The target is a YlxR domain-containing protein from the Terrabacteria group, possibly just one domain of it.

Target sequence: MKQKKIPLRKCIASQEMFPKKSLIRIVRTPDNEVLIDPTSKKSGRGAYLCAKEDYIDLAQKRKAIERALKVQVDPVLYDQLREYAKTVIHDE

Starting nanobody: QLQLVESGGGLVQAGGSMRLSCAASGSIEYYVMGWHRQAPGKQRELVAAIFDKLTKYDDSVKGRFTISRDNTKNTVYLQMNSLKVEDTAVYYCARSSYFGSPPKYWGQGTQVTVSS

Structure prediction before any mutation:
């Protein structure tokens, strides 16, 4: 009998695997908007980032979203990610 | 093309309350939705914005105004309490990609007039 598996995704900042629910999905839509996707269901190319300030700082330093989505990212998006991350539930 | 339609404006006595609605023709769930206002002779200014559970308010309306949304109805609301004459303006609904970015879509506006 197989145990129910918790979905994991790779964090683009650290390259480590985390439970999907502890990650923020960032999406580039077909019309080239870059959005934070609270549902993880928005159509488009997605990337996942651990919902913690240290990982968001690392992602900004490494331009991880820009590289993963092949897009320019306004620094304001990283500020919004830091605020949004405070609303994400973490397993400890 | 996304359409935003405001409703609920009108005349209200100072100290009163009013609720504005903004119906969107498409999804609002992934975006920053905002209310802006423009008083006569002044620039259009952000009043309140919402993304998921995050809200932001201009200092002049904090504690009096509440932004909220219903993603299943693609509708954004602005509850305005303790209204003042200086709140008189045309109120516009807007959609942006993130906080602080210029809105790409605007509604036509709804007039709010606060009489003393």
């Amino acid at each position: 009998m197989k145990q129910k598996k918790i979905p994991l995704r790779k964090c683009i900042a650290s390259q480590e695997m985390f439970p999907k629910k502890s990650l923020i999905r960032i999406v580039r839509t077909p019309d080239n908007e870059v959005l934070i996707d609270p549902t993880s269901k928005k159509s488009g190319r997605g990337a996942y980032l651990c919902a913690k300030e240290d990982y968001i700082d690392l992602a900004q330093k490494r331009k991880a979203i820009e590289r993963a989505l092949k897009v320019q990212v306004d620094p304001v998006l990283y500020d919004q990610l830091r605020e949004y991350a405070k609303t994400v539930i973490h397993d400890e | 093309q996304l359409q935003l339609v405001e409703s609920g404006g009108g005349l209200v006595q100072a100290g009163g309350s009013m609720r504005l609605s903004c119906a969107a023709s498409g999804s609002i769930e992934y975006y920053v939705m905002g209310w802006h206002r423009q008083a006569p002779g002044k620039q259009r200014e952000l009043v309140a914005a919402i993304f998921d559970k995050l809200t932001k308010y201009d200092d002049s309306v904090k504690g009096r105004f509440t932004i909220s949304r219903d993603n299943t109805k693609n509708t954004v609301y602005l509850q305005m309490n303790s209204l003042k004459v200086e709140d008189t303006a045309v109120y516009y609904c807007a959609r942006s990609s993130y906080f602080g970015s210029p809105p790409k879509y605007w509604g036509q506006g709804t007039q709010v007039t606060v009489s003393s």

Numbering is sequential along each chain, not by an antibody scheme. The site on the target spans strand residues E33 to I36, loop residues D37, P38, T39, K42 and D74, and helical residues V76, L77, Q80, E83, Y84 and T87.

None of these binders has been made or tested; structures and outcomes alike are computed. Each step alters the running best, initially the starting nanobody, and only improvements are carried forward.

## Step 1

Q: What does L54S/K104Y do, in CDR2 and CDR3?

A: The predicted effect is strongly negative. Binder L54 rests against target E83 and Y84, while K104 only grazes target E33. The variant cannot be placed reliably. Losing the leucine's packing is a plausible cause, though the substitutions are not separated.

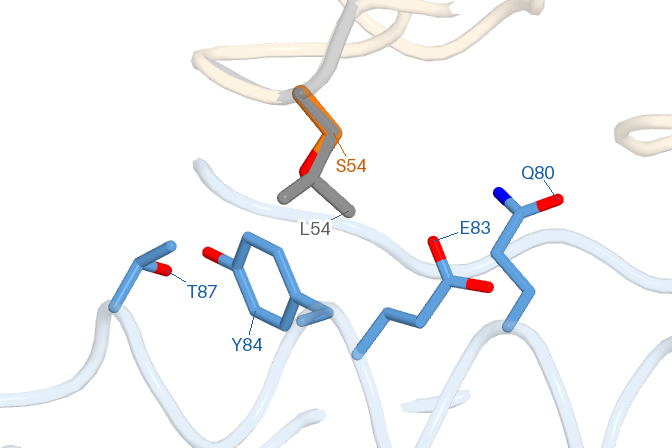
L54S overlaid on the earlier pose near target E83 and Y84, with the old side chain gray, the new one orange and target residues blue. The close-ups each come from a single predicted structure, whose polar contacts are dashed; the text follows the consensus of the predictions, so the two can differ.

## Step 2

Q: How does K53E, a charge reversal in CDR2, fare?

A: Its predicted effect is negative. Binder K53 has no steady partner, whereas the glutamate touches target T87, so contacts alone do not explain the result.

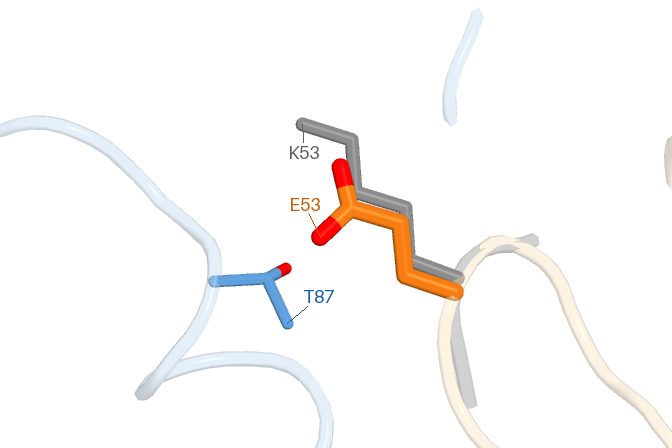
K53E beside target T87.

## Step 3

Q: What about D52L/L54K, both in CDR2?

A: This pair is predicted to have a negative effect. Binder position 52 trades target P38 for E83 while keeping Y84, and position 54 loses Y84. CDR1 also shifts away from target D37 and T39. Lysine forms no salt bridge with target E83, so it may sacrifice nonpolar packing for little return.

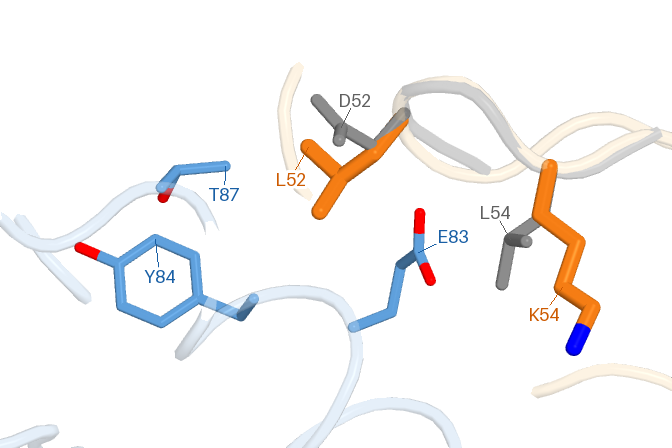
D52L/L54K near target E83, Y84 and T87, with the old binder overlaid on the new pose.

## Step 4

Q: What follows from D52I/F99S, in CDR2 and CDR3?

A: A negative effect is predicted. Binder I52 lies against target E83, Y84 and T87 but leaves P38. Binder S99 touches target V76 and hydrogen bonds to Q80, without the ring that lay against that glutamine. CDR1 again leaves target D37 and T39, hinting that a branched aliphatic residue at 52 shifts the pose.

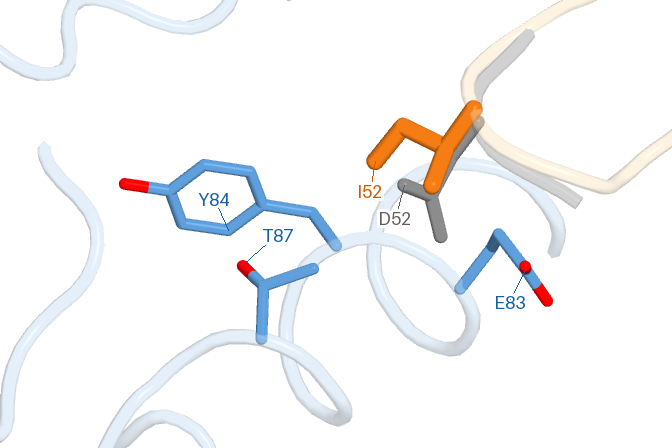
D52I near target E83, Y84 and T87, with the old binder overlaid on the new pose.

## Step 5

Q: What happens when L54W enlarges a CDR2 side chain?

A: The predicted effect is sharply negative. Tryptophan keeps the leucine's contacts with target E83 and Y84 and adds Q80. However, binder K56 loses its salt bridge to target E83, and binder D52 loses target Y84. The bulky ring probably displaces its neighbours.

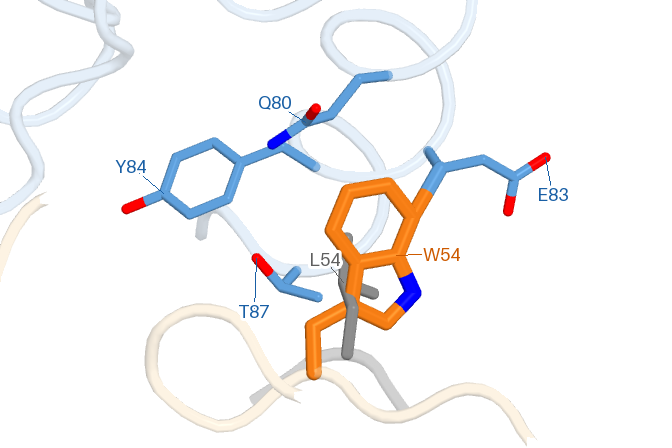
L54W among target Q80, E83, Y84 and T87.

## Step 6

Q: How does F51L/F99R, replacing rings in CDR2 and CDR3, compare?

A: It comes out negative in the prediction. Binder L51 keeps target I36 and adds Q80, but gives up P38 and Y84. Binder R99 retains the backbone hydrogen bond to target Q80 and forms a salt bridge with E83. Binder K56 loses its own, so one ion pair merely replaces another.

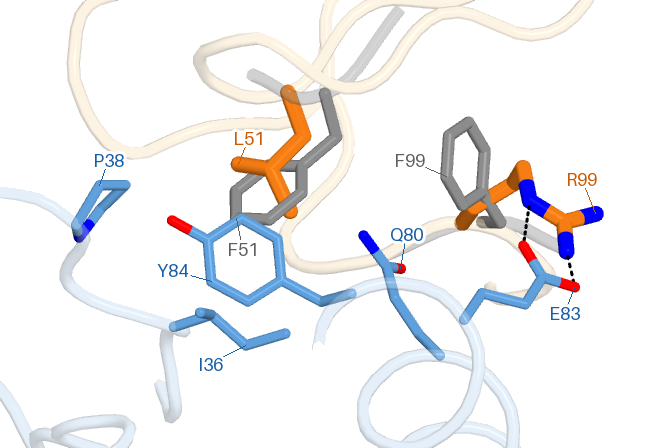
F51L/F99R with target I36, P38, Q80, E83 and Y84.

## Step 7

Q: What does S101L do in CDR3?

A: The predicted effect is positive, and this becomes the running best. Serine has no lasting contact, while leucine reaches target V76, probably shielding nonpolar surface from water. Nearby, binder Y98 exchanges target D74 for Q80.

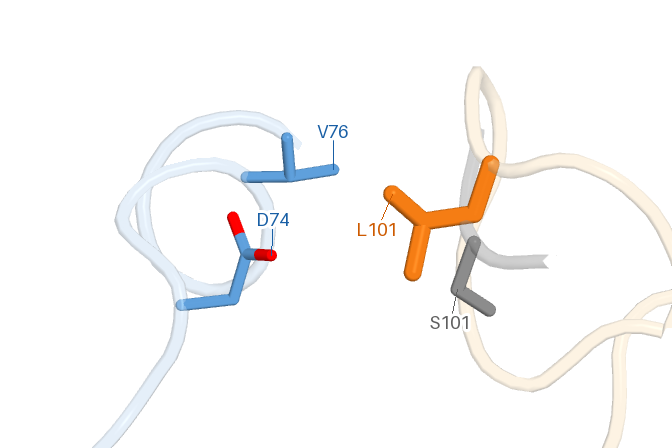
S101L near target D74 and V76.

## Step 8

Q: With L101 in place, what comes of Y30D/L54I, in CDR1 and CDR2?

A: The predicted effect is neutral, so neither is kept. Binder I54 matches the leucine's contacts, now target E83, Y84 and T87. Binder D30 keeps target D37 and K42, loses P38 and brings a like charge near D37. This tolerance suggests that the ring at 30 is dispensable.

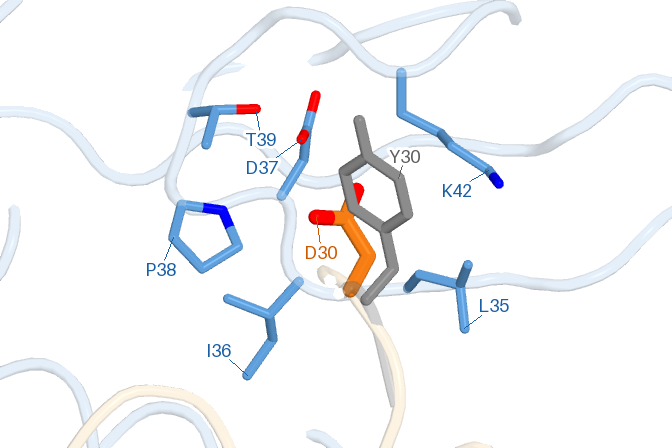
Y30D near target D37, P38 and K42.

## Step 9

Q: How does CDR2 take F51P?

A: The effect is predicted to be strongly negative. Binder F51 spans target I36, P38 and Y84, and with proline no dependable binding arrangement emerges. Proline removes the aromatic ring and restricts the backbone, and either could be responsible.

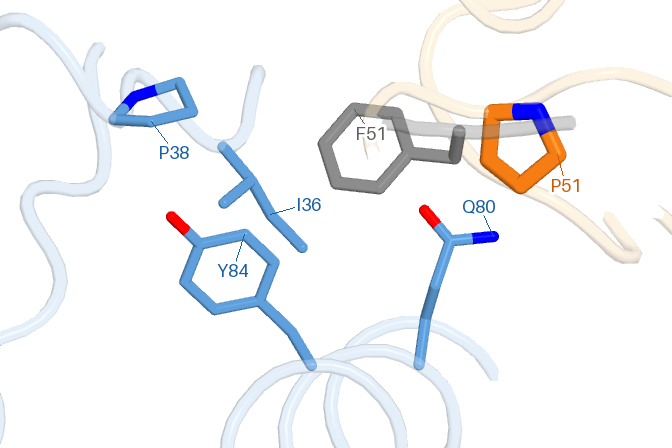
F51P with target I36, P38, Q80 and Y84.

## Step 10

Q: What is the result of D52S/F99V, in CDR2 and CDR3?

A: The prediction is negative. Binder S52 still touches target P38 and Y84. Binder V99 keeps the backbone hydrogen bond to target Q80 but no longer lies against it, and the salt bridge from binder K56 to target E83 disappears. Either loss may contribute.

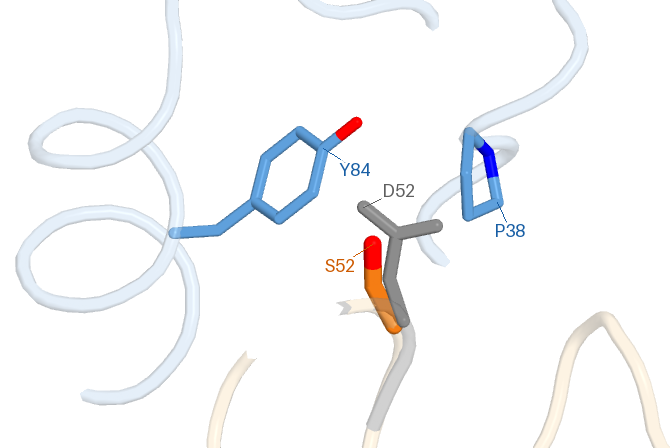
D52S beside target P38 and Y84.

## Step 11

Q: Where does Y30T/Y98F, in CDR1 and CDR3, leave the design?

A: With a positive predicted effect, it becomes the running best. Binder T30 retains target D37 and K42 but not P38. Without its hydroxyl, binder residue 98 loses a hydrogen bond to the target V34 backbone, yet gains L35 and I36 while keeping V76, L77 and Q80. Binder F51 also reaches target Q80. Phenylalanine may sit better in this largely nonpolar patch, although neither substitution is tried alone.

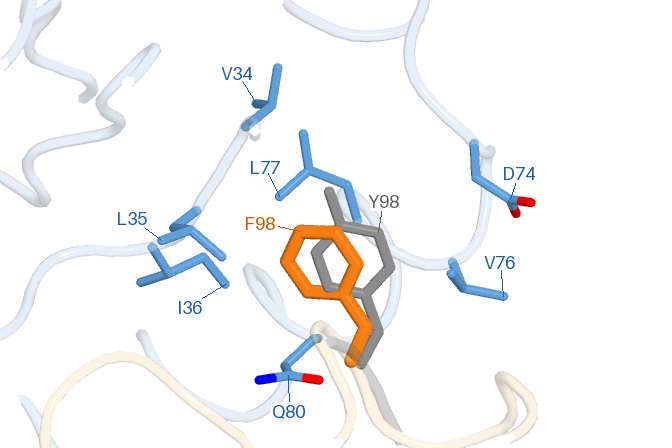
Y98F among target V34, L35, I36, V76, L77 and Q80.

## Step 12

Q: What does F51A/D52N do to neighbouring CDR2 positions?

A: A large negative effect is predicted. Binder F51 touches target I36, P38, Q80 and Y84, with D52 sharing P38 and Y84, but the variant's placement is uncertain. Alanine is probably too small to stand in for the ring, though asparagine may contribute.

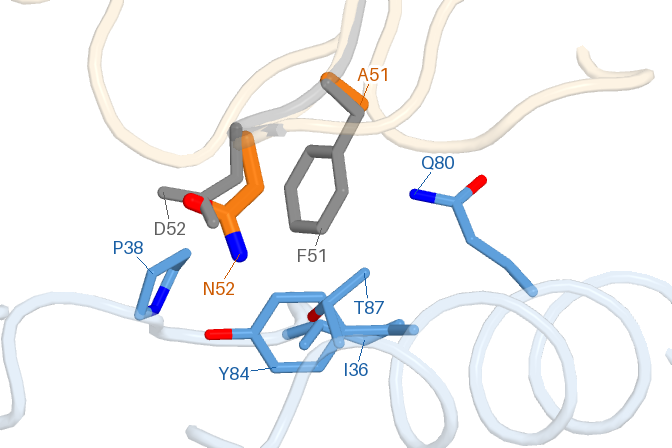
F51A/D52N overlaid on the earlier pose near target I36, P38, Q80 and Y84.

## Step 13

Q: And F51L/K53Y, in the same loop?

A: Here too the predicted effect is strongly negative. Binder K53 only brushes target T87, and the variant gives no trustworthy complex to inspect. Steps 6, 9 and 12 make the loss of F51 the likelier cause, without clearing the tyrosine.

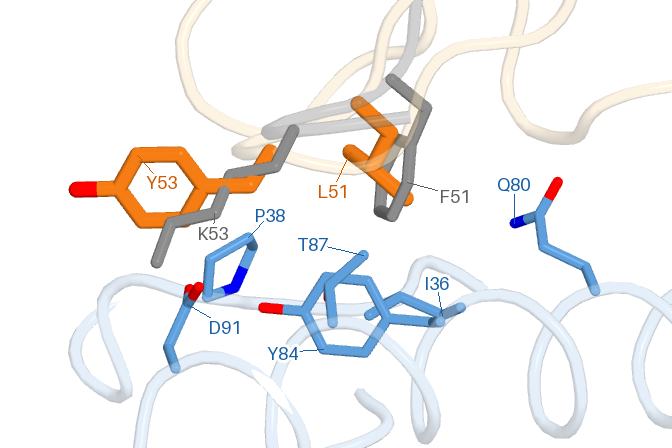
F51L/K53Y with target I36, P38, Y84 and T87.

## Step 14

Q: How does T30S/Y31N play out in CDR1?

A: Its computed effect is negative. Binder S30 hydrogen bonds to target D37 and touches L35, but leaves K42. Binder Y31 hydrogen bonds to target E33 and lies against E33 and L35, which asparagine scarcely reaches. That shorter reach may outweigh the gains, including a hydrogen bond from binder S97 to target E33.

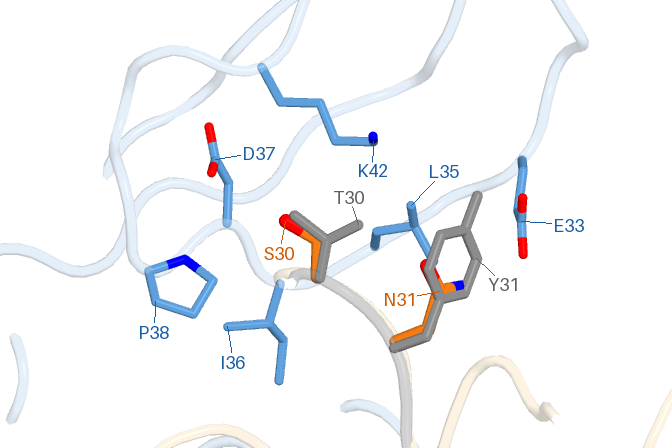
T30S/Y31N near target E33, L35, D37 and K42.

## Step 15

Q: What if S97E/L101D adds acidic side chains to CDR3?

A: The predicted effect is heavily negative. Binder S97 skims target E33, L35 and Q80, and L101 covers target V76; the variant has no reliable docking position. Repulsion from target E33 and D74 is plausible, as is the loss of leucine packing.

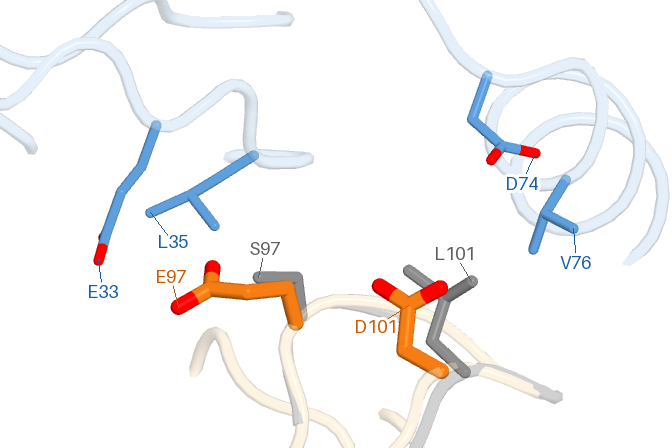
S97E/L101D with target E33, L35, D74 and V76.

## Step 16

Q: What comes of F51H/L101R, in CDR2 and CDR3?

A: The prediction shows a large negative effect. Binder H51 keeps target I36 and P38 and hydrogen bonds to the I36 backbone, but loses Q80 and Y84. Binder F98 also loses target I36. Binder R101 keeps target V76 and adds a salt bridge with D74. The new polar contacts apparently cannot repay the lost packing.

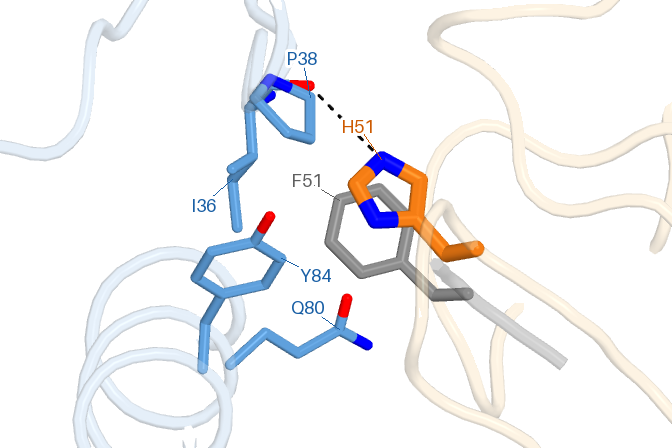
F51H among target I36, P38, Q80 and Y84.

## Step 17

Q: How does D52Y/S97Q, in CDR2 and CDR3, fare?

A: The effect is predicted to be positive, and both substitutions are kept. Binder Y52 meets target P38 and Y84 as aspartate does, but with a broader, uncharged surface. Binder Q97 hydrogen bonds to the target V34 backbone, which serine does not. Binder E29 also gains a hydrogen bond to target T39. Either substitution could account for the improvement.

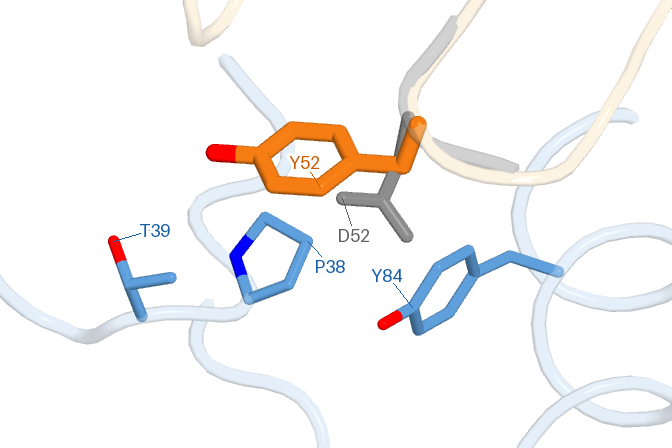
D52Y beside target P38, T39 and Y84.

## The overall best

The best design carries Y30T/D52Y/S97Q/Y98F/S101L. It is predicted to be far better than the start, with a confidently modelled interface.

Final sequence: QLQLVESGGGLVQAGGSMRLSCAASGSIETYVMGWHRQAPGKQRELVAAIFYKLTKYDDSVKGRFTISRDNTKNTVYLQMNSLKVEDTAVYYCARSQFFGLPPKYWGQGTQVTVSS

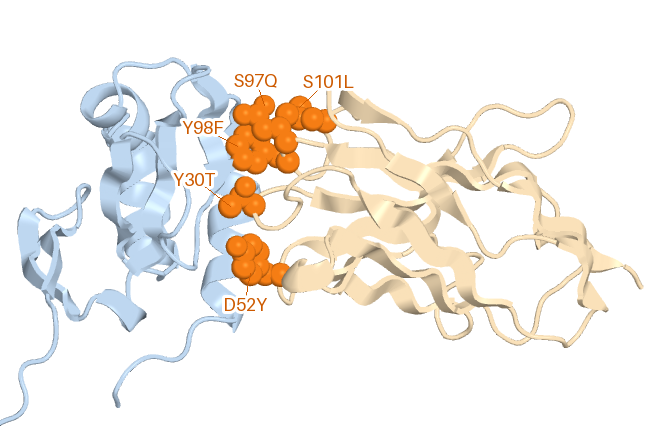
The final complex, with the target pale blue, the binder pale orange and side chains that differ from the start as orange spheres.

## What this target wants

The predictions favor a nonpolar core: binder F51 against target I36, P38, Q80 and Y84, binder F98 between the target's strand and helix, and binder L101 on target V76. Binder position 54 suits a medium-sized hydrophobic side chain, leucine or probably isoleucine.

Around that core, they favor binder Y31 bonded to target E33, binder K56 paired with target E83, and binder F99 on target Q80. Binder Y52 and Q97 are supported as a pair, while position 30 appears more forgiving.

They disfavor replacing binder F51, or placing tryptophan at 54, glutamate at 53, or acids at 97 and 101 together. A new hydrogen bond or salt bridge is expected to be a poor trade when it costs core packing.